# Reviewing a minibinder for a teleost Hcy-binding domain

The binder covers a surface made largely of loops, with neighbouring helix and strand residues, on an Hcy-binding domain-containing protein from Teleostei. This surface offers exposed backbone for hydrogen bonding, hydrophobic side chains and several charges.

Target sequence: MACTPFILDGGISTELEERGFHIQGDPLWSARILYTNPNAVKDAHYSFLQGGSDVITTATYQASIEGFTKHLGFKPEEAEDLMMSGVRLAKESAADFMASSCFTADRKVPLVAGSVGPFGAFLHDGSEYTGVYASSMSVEELKNWHRPQIRCLVAAGVDLLALETIPSLKEAEALVELLREFPDAKAWLSFSCKDAQSISDGNTFAKAVQVTSNSPQLVAVGVNCSPPALVKPLLESAKSQRAPDMNWVVYPNSGESWDHSTGWRTDSKTIPFTELSVEWKEQGALWIGGCCRISPADIAQLKSRLTQPQKSQS

Starting binder, 65 residues: MEKLQITKKDLDELMKLKGLTKKDLYEQQEEENEKNSKGKIPISFTTFLQKNYGDEFKKIKEENQ

Computed backbone of the complex, before any changes:
């Protein structure tokens, strides 16, 4: 019997928008809400737990000391406190969930993952999906950029880090190297991808997996915030490069296109990612969830689909 | 990786085996966090469980196979 997947959460910024917060266009995205309306962040986390998430990811994807200083006028200490509060809110939400009747016998004790976005997320210019900045930055510069964020998340007591939407092999290597400065920390590492074979910077996903897959601190490697249809061929392309004990992490978007002038294109037709998730589980994905526009209701569908008995295939 | 897959059922079995309540476990977590408060990071409930009862959870899962 294979282990049951960890069900991740979905798009916290989408959930906050449903609650009336304006996230699109904000250079801090959902991280501003940590400051303006922390209870809304806690409630969004709780909604994902009620939907079936085993892992909730902190609202820190675009959080940085420099970003909070620049956009909120914070001193470094205040920026650090705000970032760490993202972890506290998630932990409080998990504790409330475990005290509720929704915490049933087969549910996992929830994990809190500290979200770390790429340097391009701070730039707020779409480069998290190209990685162009990496050609002009050294590994050490990328490590120095990420060190304060990771230190805060580890200091606040996350169960693991979500090193997510990483567009370039150089930045992934920098993050894996940086993790060694935090020897008790665990993480997953997920890439943004431009097609069915390549991460955003043009390196093959197979090479990205080869370079990162043997880190003892990574519980999984994989992909996030790509169209769901790319997941299966990406995983297939890197199958032989995955270390024997390494798991896949997969959380695509809902499949709609993004247009900088109009936002998400709601007229797109896509296969629901929840139908495709069975294939990902069969390919060895143990960490499965959603990214942009994935609601708590979508997580409930995902959980239902992944926990149904599969028909035998001999 | 399997130590991260503690279910409510596993937790209930641990509590029965040890004669502990959930409140007792939270108090142990709080005591550990207080001992570590100087320059140390409060640990999550899941990390506390894995650190202090990981071997018991492994045994519980093996018995439920």
């Amino acid at each position: 019997m294979a282990c049951t997947p960890f069900i991740l959460d979905g798009g916290i910024s989408t959930e906050l928008e449903e609650r009336g917060f304006h996230i699109q266009g904000d250079p801090l995205w959902s991280a501003r809400i940590l400051y303006t309306n922390p209870n809304a962040v806690k409630d969004a986390h709780y909604s994902f737990l009620q939907g079936g998430s085993d892992v909730i990811t902190t609202a820190t994807y675009q959080a940085s000391i420099e970003g909070f200083t620049k956009h909120l006028g914070f001193k470094p200490e205040e920026a650090e406190d705000l970032m760490m509060s993202g972890v506290r809110l998630a932990k409080e939400s998990a504790a409330d969930f475990m005290a509720s009747s929704c915490f049933t016998a087969d549910r996992k004790v929830p994990l809190v993952a500290g979200s770390v976005g790429p340097f391009g997320a701070f730039l707020h210019d779409g480069s998290e999906y190209t990685g162009v900045y990496a050609s002009s930055m050294s590994v050490e510069e990328l490590k120095n950029w990420h060190r304060p964020q990771i230190r805060c998340l580890v200091a606040a007591g996350v169960d693991l880090l979500a090193l997510e939407t990483i567009p370039s092999l150089k930045e992934a290597e920098a993050l894996v190297e940086l993790l060694r400065e935090f020897p008790d920390a665990k993480a997953w590492l997920s890439f943004s991808c431009k097609d069915a074979q390549s991460i955003s910077d043009g390196n093959t996903f197979a090479k990205a997996v080869q370079v990162t897959s043997n880190s003892p601190q990574l519980v999984a490697v994989g992909v996030n915030c790509s169209p769901p249809a790319l997941v299966k061929p990406l995983l297939e392309s890197a199958k032989s490069q995955r270390a024997p004990d390494m798991n896949w992490v997969v959380y695509p978007n809902s499949g709609e296109s993004w247009d900088h002038s109009t936002g998400w294109r709601t007229d797109s037709k896509t296969i629901p990612f929840t139908e495709l998730s069975v294939e990902w589980k069969e390919q060895g994905a143990l960490w499965i969830g959603g990214c942009c526009r994935i609601s708590p209701a979508d997580i409930a569908q995902l959980k239902s689909r992944l926990t149904q008995p599969q028909k035998s295939q001999s | 990786m399997e130590k991260l897959q503690i279910t409510k059922k596993d937790l209930d079995e641990l509590m029965k085996l040890k004669g502990l309540t959930k409140k007792d476990l939270y108090e142990q977590q709080e005591e550990e966090n207080e001992k570590n408060s100087k320059g140390k990071i409060p640990i999550s409930f899941t990390t506390f469980l894995q650190k202090n009862y990981g071997d018991e959870f492994k045994k519980i899962k093996e018995e439920n196979q």

At the outset, binder residues 5 to 9 run along the target's N-terminal segment and its loop from F103 to V109. Binder M1 and L4 lie near target W287, while binder residues 41 to 49 reach target M98, V109 to L111, V154, A155 and D159.

Nothing here is measured in a lab: the structures are predicted, and every effect is judged by computation. Each round makes substitutions in the incumbent, the best binder so far, and is compared with it.

## Round 1: I41Q and T47S

Binder I41, in a loop, rests against target V154 and A155, and binder T47, in the third helix, hydrogen bonds to target D159. With I41Q and T47S, the predicted affinity of the binder for the target rises, and both are carried forward. Q41 keeps only the V154 contact, and S47 just grazes D159. These thinner contacts do not explain the gain, and neither substitution can be credited alone.

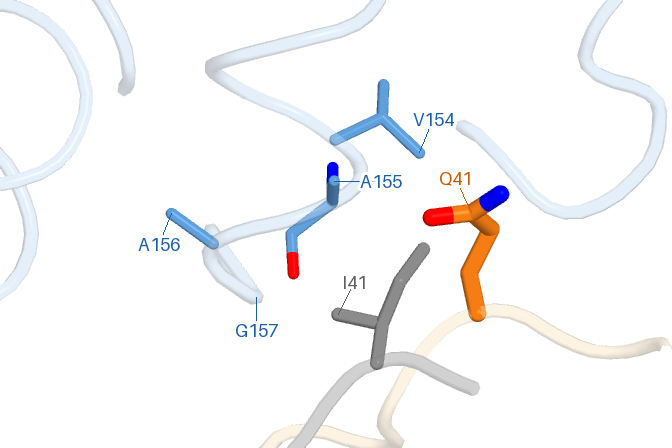
I41Q beside target V154 to G157, with the old side chain gray, the new one orange and target residues blue. The close-ups each come from a single predicted structure, whose polar contacts are dashed; the text follows the consensus of the predictions, so the two can differ.

## Round 2: Q41L

Binder Q41 lies against target V154. Scoring Q41L suggests poorer predicted binding, so glutamine stays. Leucine touches both V154 and A155, much as the original isoleucine does. The added contact does not account for the loss, though a greasy side chain seems to bring no benefit here.

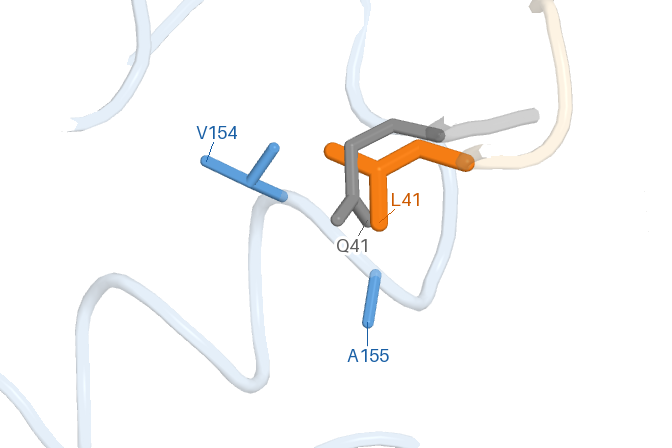
Q41L with target V154 and A155.

## Round 3: P42Q

Binder P42, in the same loop, sits against target A155. The P42Q variant's predicted affinity probably rises far above the incumbent's, and it takes over. Q42 forms a backbone-to-backbone hydrogen bond with A155 and contacts target A156, while binder Q41 leaves target V154. Proline has no amide hydrogen and restricts the chain, so the gain plausibly comes from freeing the backbone to pair with the target.

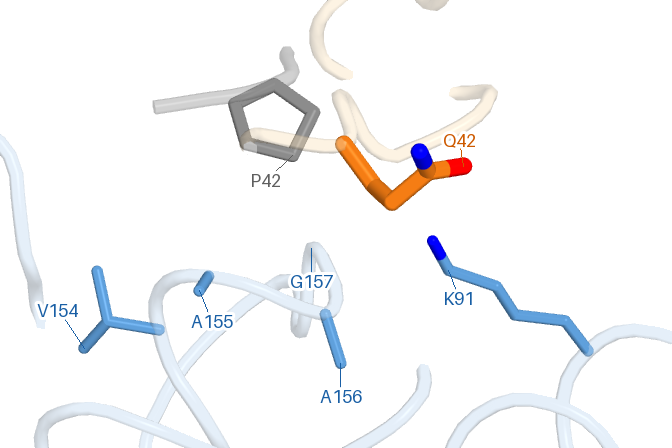
P42Q with target K91 and V154 to G157.

## Round 4: I43L

Binder loop residue I43 only brushes target K91 and G157. With I43L, the computed affinity stays about where it was, and the incumbent stands. Leucine is equally distant, and binder K9 loses its packing against target A105. Exchanging similar side chains at the margin of the interface probably matters little.

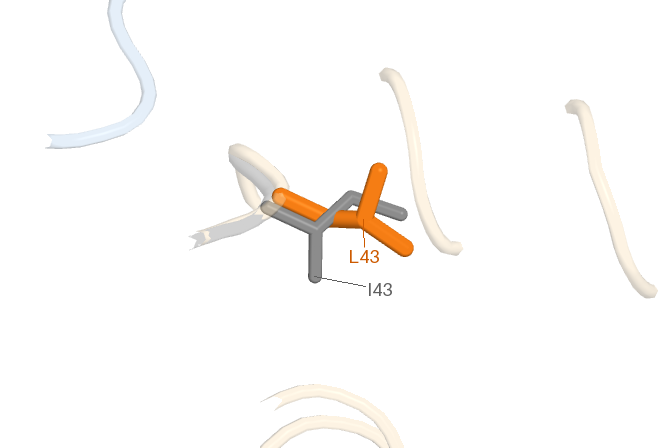
I43L, with no target residue close enough to be drawn.

## Round 5: K22R

Binder K22, in the second helix, hydrogen bonds to the backbone of target M98. Scoring K22R suggests essentially unchanged binding in the model, so lysine remains. Arginine makes the same bond, and binder Q41 picks up target A155. Either long, positive donor appears to serve.

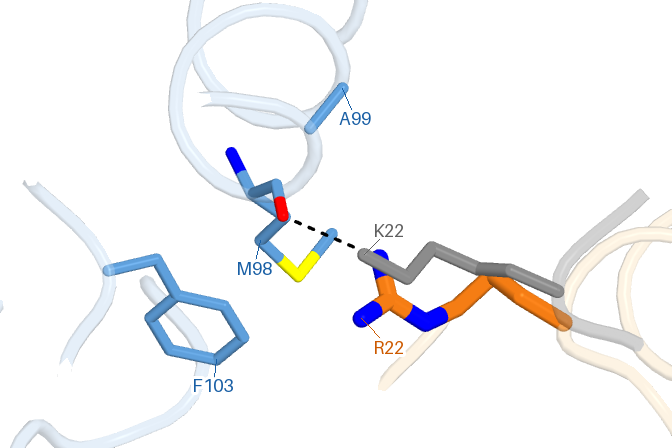
K22R with target M98, A99 and F103.

## Round 6: F45L

Binder F45, in the third helix, leans on target M98 and V109. The F45L variant's predicted affinity probably stays level with the incumbent's, and it is not adopted. Leucine keeps M98 but lets go of V109, while binder Q41 again meets target A155. Hydrophobic contact with the methionine may be enough, without an aromatic ring.

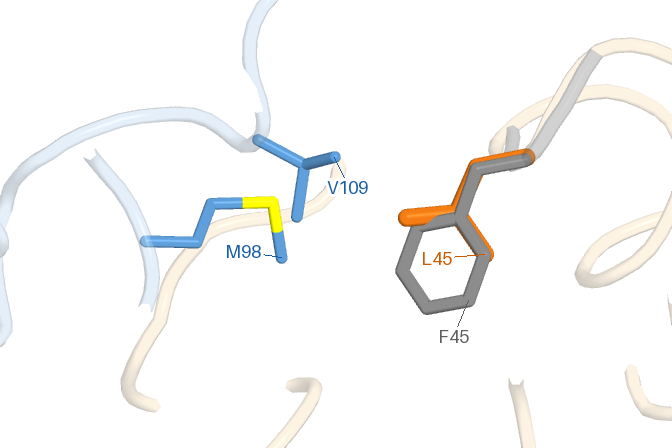
F45L with target M98 and V109.

## Round 7: S44I

Binder S44, in the loop just before the third helix, nestles against target D159 and hydrogen bonds to it. With S44I, the predicted affinity falls steeply, and serine is retained. Isoleucine presses against target K91, G157, V158 and D159 without the hydrogen bond. Binder T46 gains target V109, but binder Q42 loses target A156. The branched side chain may crowd V158 and D159 and disturb the adjoining binder loop.

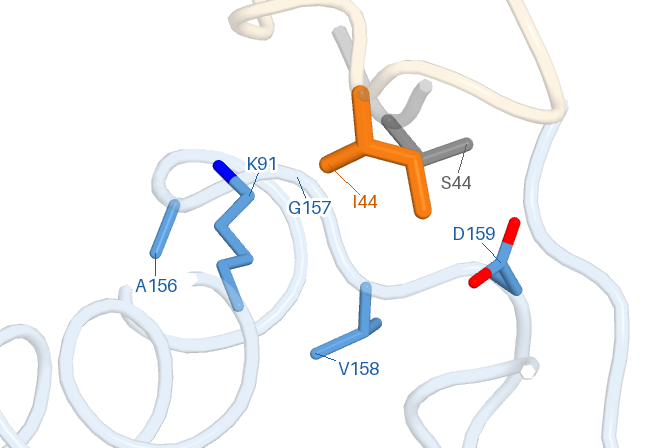
S44I with target K91 and A156 to D159.

## Round 8: E2R

Binder E2, near the N-terminus, has no consistent contact with the target. Scoring E2R suggests much the same predicted binding, so the incumbent holds. Arginine reaches target C3, and binder Q41 touches target A155. Charge appears unimportant at this peripheral position.

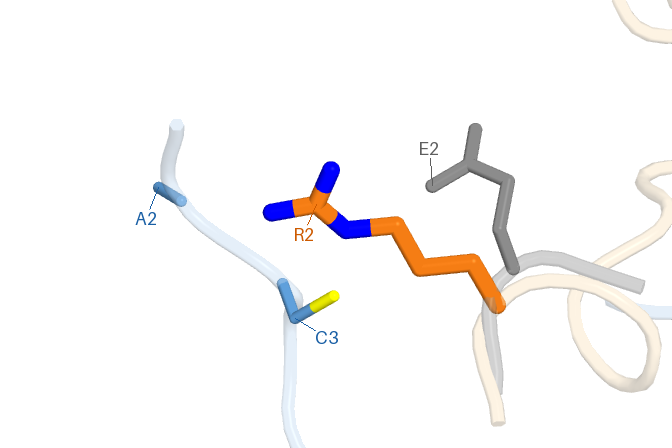
E2R with target A2 and C3.

## Round 9: S44R

Binder S44 still holds its hydrogen bond and close contact with target D159. The S44R variant's predicted affinity probably sinks far below the incumbent's, and it is dropped. Arginine forms a salt bridge with D159, bonds to the backbone of target P110 and contacts target K91, V112, G157 and V158. Binder T46 also gains target V109 and a bond to D159. These attractive contacts do not explain the loss. Like isoleucine, arginine puts bulk against V158 and D159, which may outweigh them.

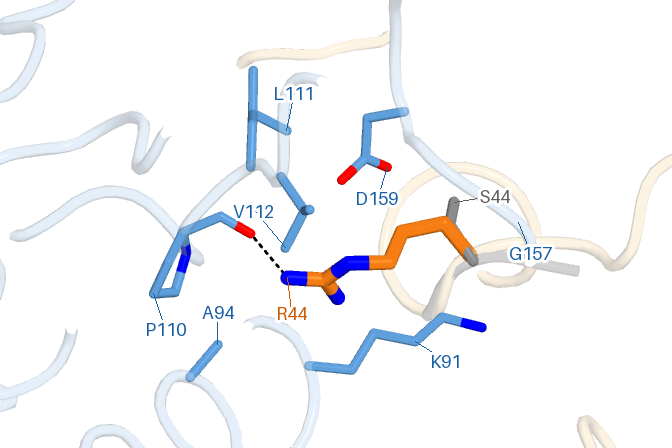
S44R among target K91, P110 to V112, G157 and D159.

## Round 10: F45Q

Binder F45 supplies a nonpolar surface against target M98 and V109. With F45Q, the modelled affinity falls, and phenylalanine stays. Glutamine only skims M98, V109 and target D159. New hydrogen bonds from binder T46 to D159, and contact between binder Q41 and target A155, do not compensate. Since leucine is tolerated, the likely cost is the lost hydrophobic contact with M98.

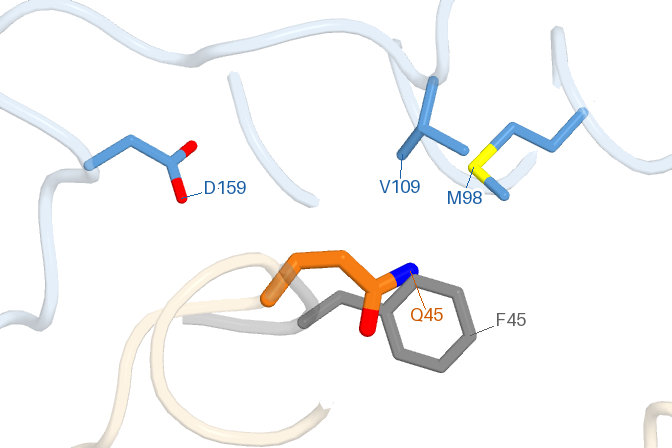
F45Q with target M98, V109 and D159.

## Round 11: K3I

Binder K3, in the N-terminal loop, makes no lasting contact with the target. Scoring K3I suggests better predicted binding, and this variant becomes the incumbent. Isoleucine settles among target L111, L160, K186, V219 and W287. Alongside it, binder M1 reaches target Q217, the backbone of binder E2 bonds to target K186, and binder T46 meets target V109. This mostly hydrophobic patch probably welcomes a nonpolar anchor, whereas lysine would bring a charge close to K186.

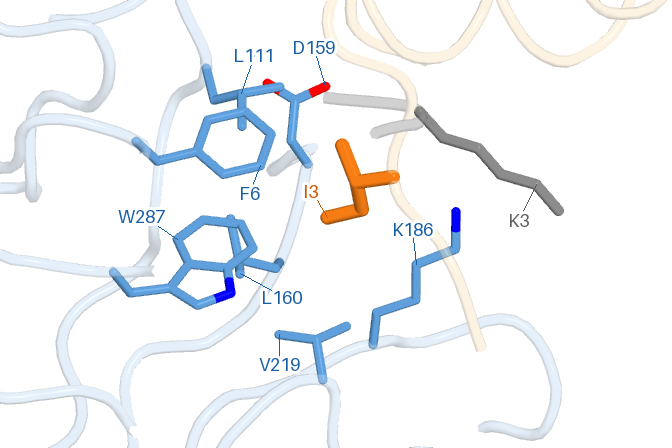
K3I, with the old binder laid onto the new pose, among target L111, L160, K186, V219 and W287.

## Round 12: K8A and S47D

Binder K8, in the first helix, lies along target F103, T104 and A105 and pairs its backbone with that of target R107. Binder S47 by now bonds to target D159 through both backbone and side chain. The double variant's predicted affinity probably stays level with the incumbent's, and neither substitution is kept.

A8 gives up T104 but preserves the other contacts, including the backbone bond. D47 trades its hydrogen bonds for a salt bridge with target K186 and a like charge beside D159. Several contacts shift elsewhere, and binder E2 loses its bond to K186. Gains and losses may cancel, but the two substitutions cannot be separated.

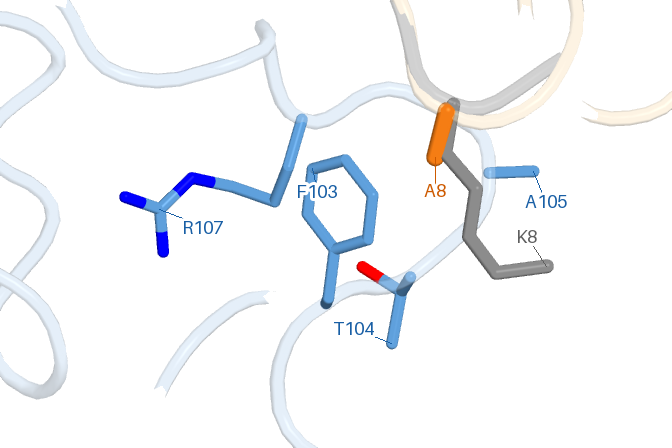
K8A with target F103, T104, A105 and R107.

## Round 13: S44L

Binder S44 hydrogen bonds to target D159 in this incumbent too. With S44L, the expected affinity stays about where it was, so serine remains. Leucine contacts target K91, V112 and G157. Binder Q41 bonds to the backbone of target V154, and binder F45 and L49 meet target V109.

The serine's hydrogen bond therefore looks dispensable, and size alone cannot explain the earlier losses. Leucine may be tolerated because it avoids pressing on V158 and D159, although this binder also differs by carrying I3.

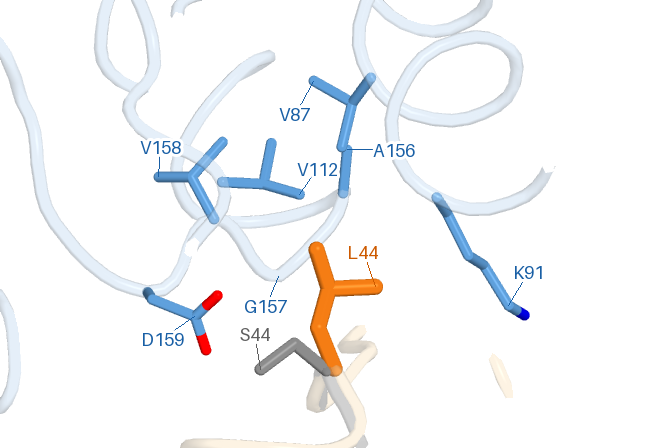
S44L with target K91, V112 and A156 to D159.

## Round 14: L4A

Binder L4 starts out against target F6, L111 and W287, but now has only a glancing contact with F6. Scoring L4A suggests no real change in predicted binding, and leucine is kept. Alanine also just grazes F6, while contacts around binder residues 44 to 47 reshuffle. With binder I3 occupying L111 and W287, position 4 probably has little left to contribute.

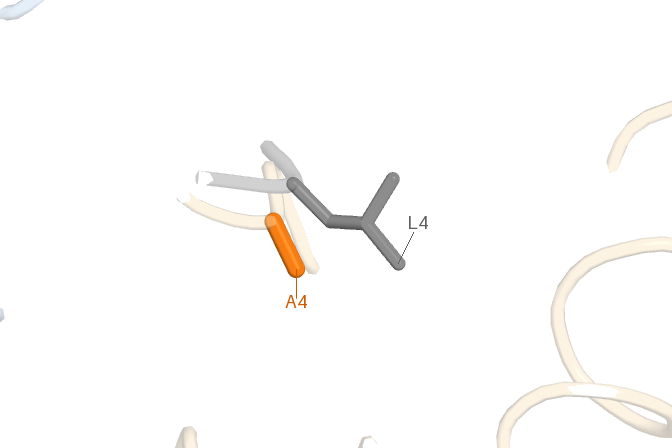
L4A, with no target residue near enough to appear.

## Round 15: Q42P and Q50Y

Binder Q42 pairs its backbone with target A155 and touches A156, while binder Q50, in the third helix, only brushes target K186. The double variant's predicted affinity probably sinks far below the incumbent's, and it is set aside. P42 loses the backbone bond and only skims the target, and Y50 makes faint contact with target L111. Binder E2 also loses its bond to K186, and binder I3 leaves target L160. Round 3 makes proline the likelier cause, but tyrosine may contribute.

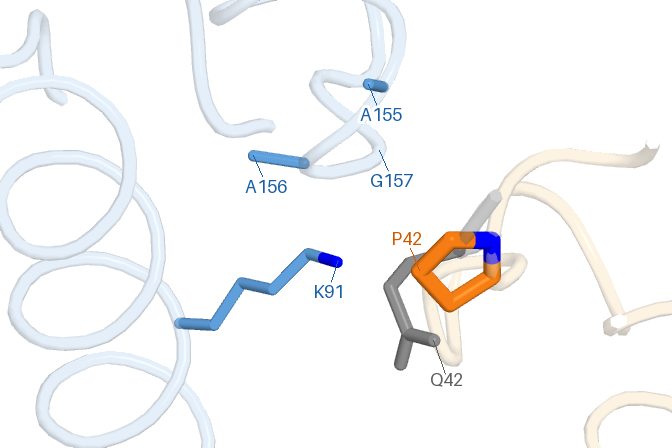
Q42P with target K91, A155, A156 and G157.

## Round 16: T7M

Binder T7, just before the first helix, touches target D106. With T7M, the computed affinity is essentially unmoved, and threonine stays. Methionine extends the contact to target R107 and K108. Elsewhere, binder Q41 meets target A155 and binder Q65 meets target M1. Covering these charged loop residues with a nonpolar side chain probably earns little.

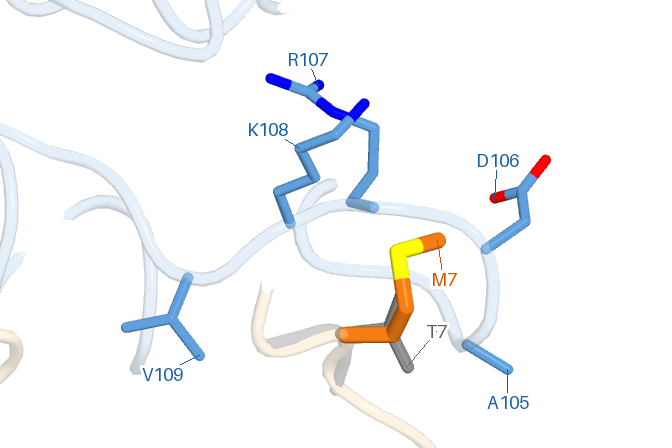
T7M along target A105 to V109.

## Round 17: Q5R

Binder loop residue Q5 hydrogen bonds to the backbone of target T4 and lies against target F6 and K108. Scoring Q5R suggests about the same predicted binding, so the incumbent is unchanged. Arginine keeps all of these interactions and adds target C3. Either long donor seems able to do the job.

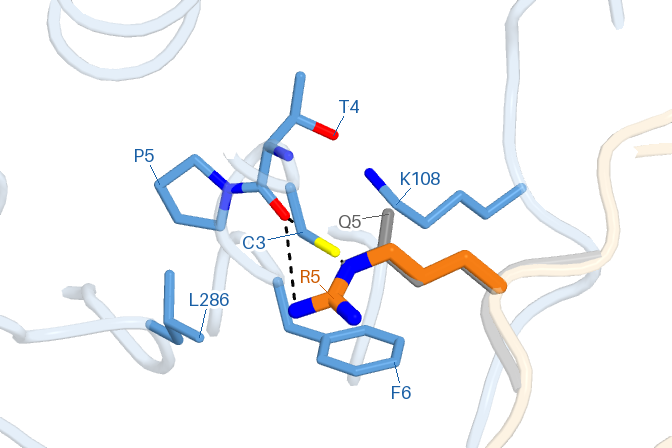
Q5R with target C3, T4, F6 and K108.

## The final design: K3I, I41Q, P42Q and T47S

The best design overall comes from round 11. Its interface is confidently modelled, and its predicted binding is far better than that of the starting binder.

Final binder: MEILQITKKDLDELMKLKGLTKKDLYEQQEEENEKNSKGKQQISFTSFLQKNYGDEFKKIKEENQ

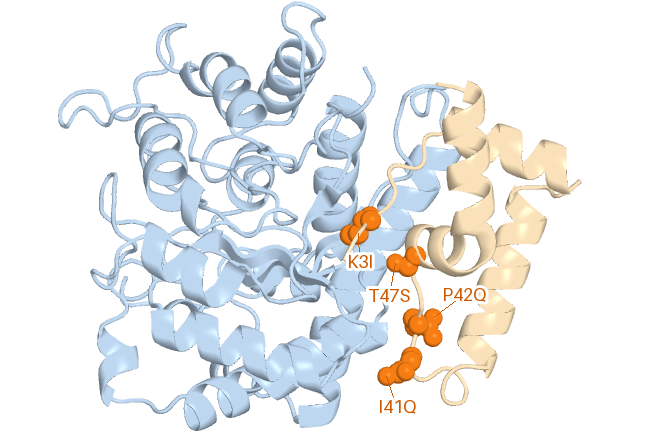
The whole final complex, with the target pale blue, the binder pale orange and the side chains that differ from the start as orange spheres.

## What this target wants from a binder

The predictions favor a non-proline residue at binder position 42, whose backbone can pair with target A155; glutamine is the only one tried. They also favor a hydrophobic anchor such as isoleucine at position 3, set among target L111, L160, V219 and W287. Position 45 appears to need a hydrophobic side chain against target M98, with phenylalanine or leucine preferred to glutamine.

Around target D159, the modelled interface uses small hydroxyl residues at binder positions 44 and 47. Leucine is tolerated at 44, but isoleucine and arginine are strongly disfavored despite their extra contacts. At binder position 41, glutamine is favored over leucine.

The rest of the interface rests on backbone bonds from binder I6, K8 and K9 to target V109, R107 and A105, and on side-chain bonds from binder residues 5, 22 and 46 to the target's backbone. These are worth preserving, although their importance is not tested directly. The substitutions tried at binder positions 2, 4, 5, 7, 22 and 43 leave predicted binding about the same, so these look like the places with most freedom.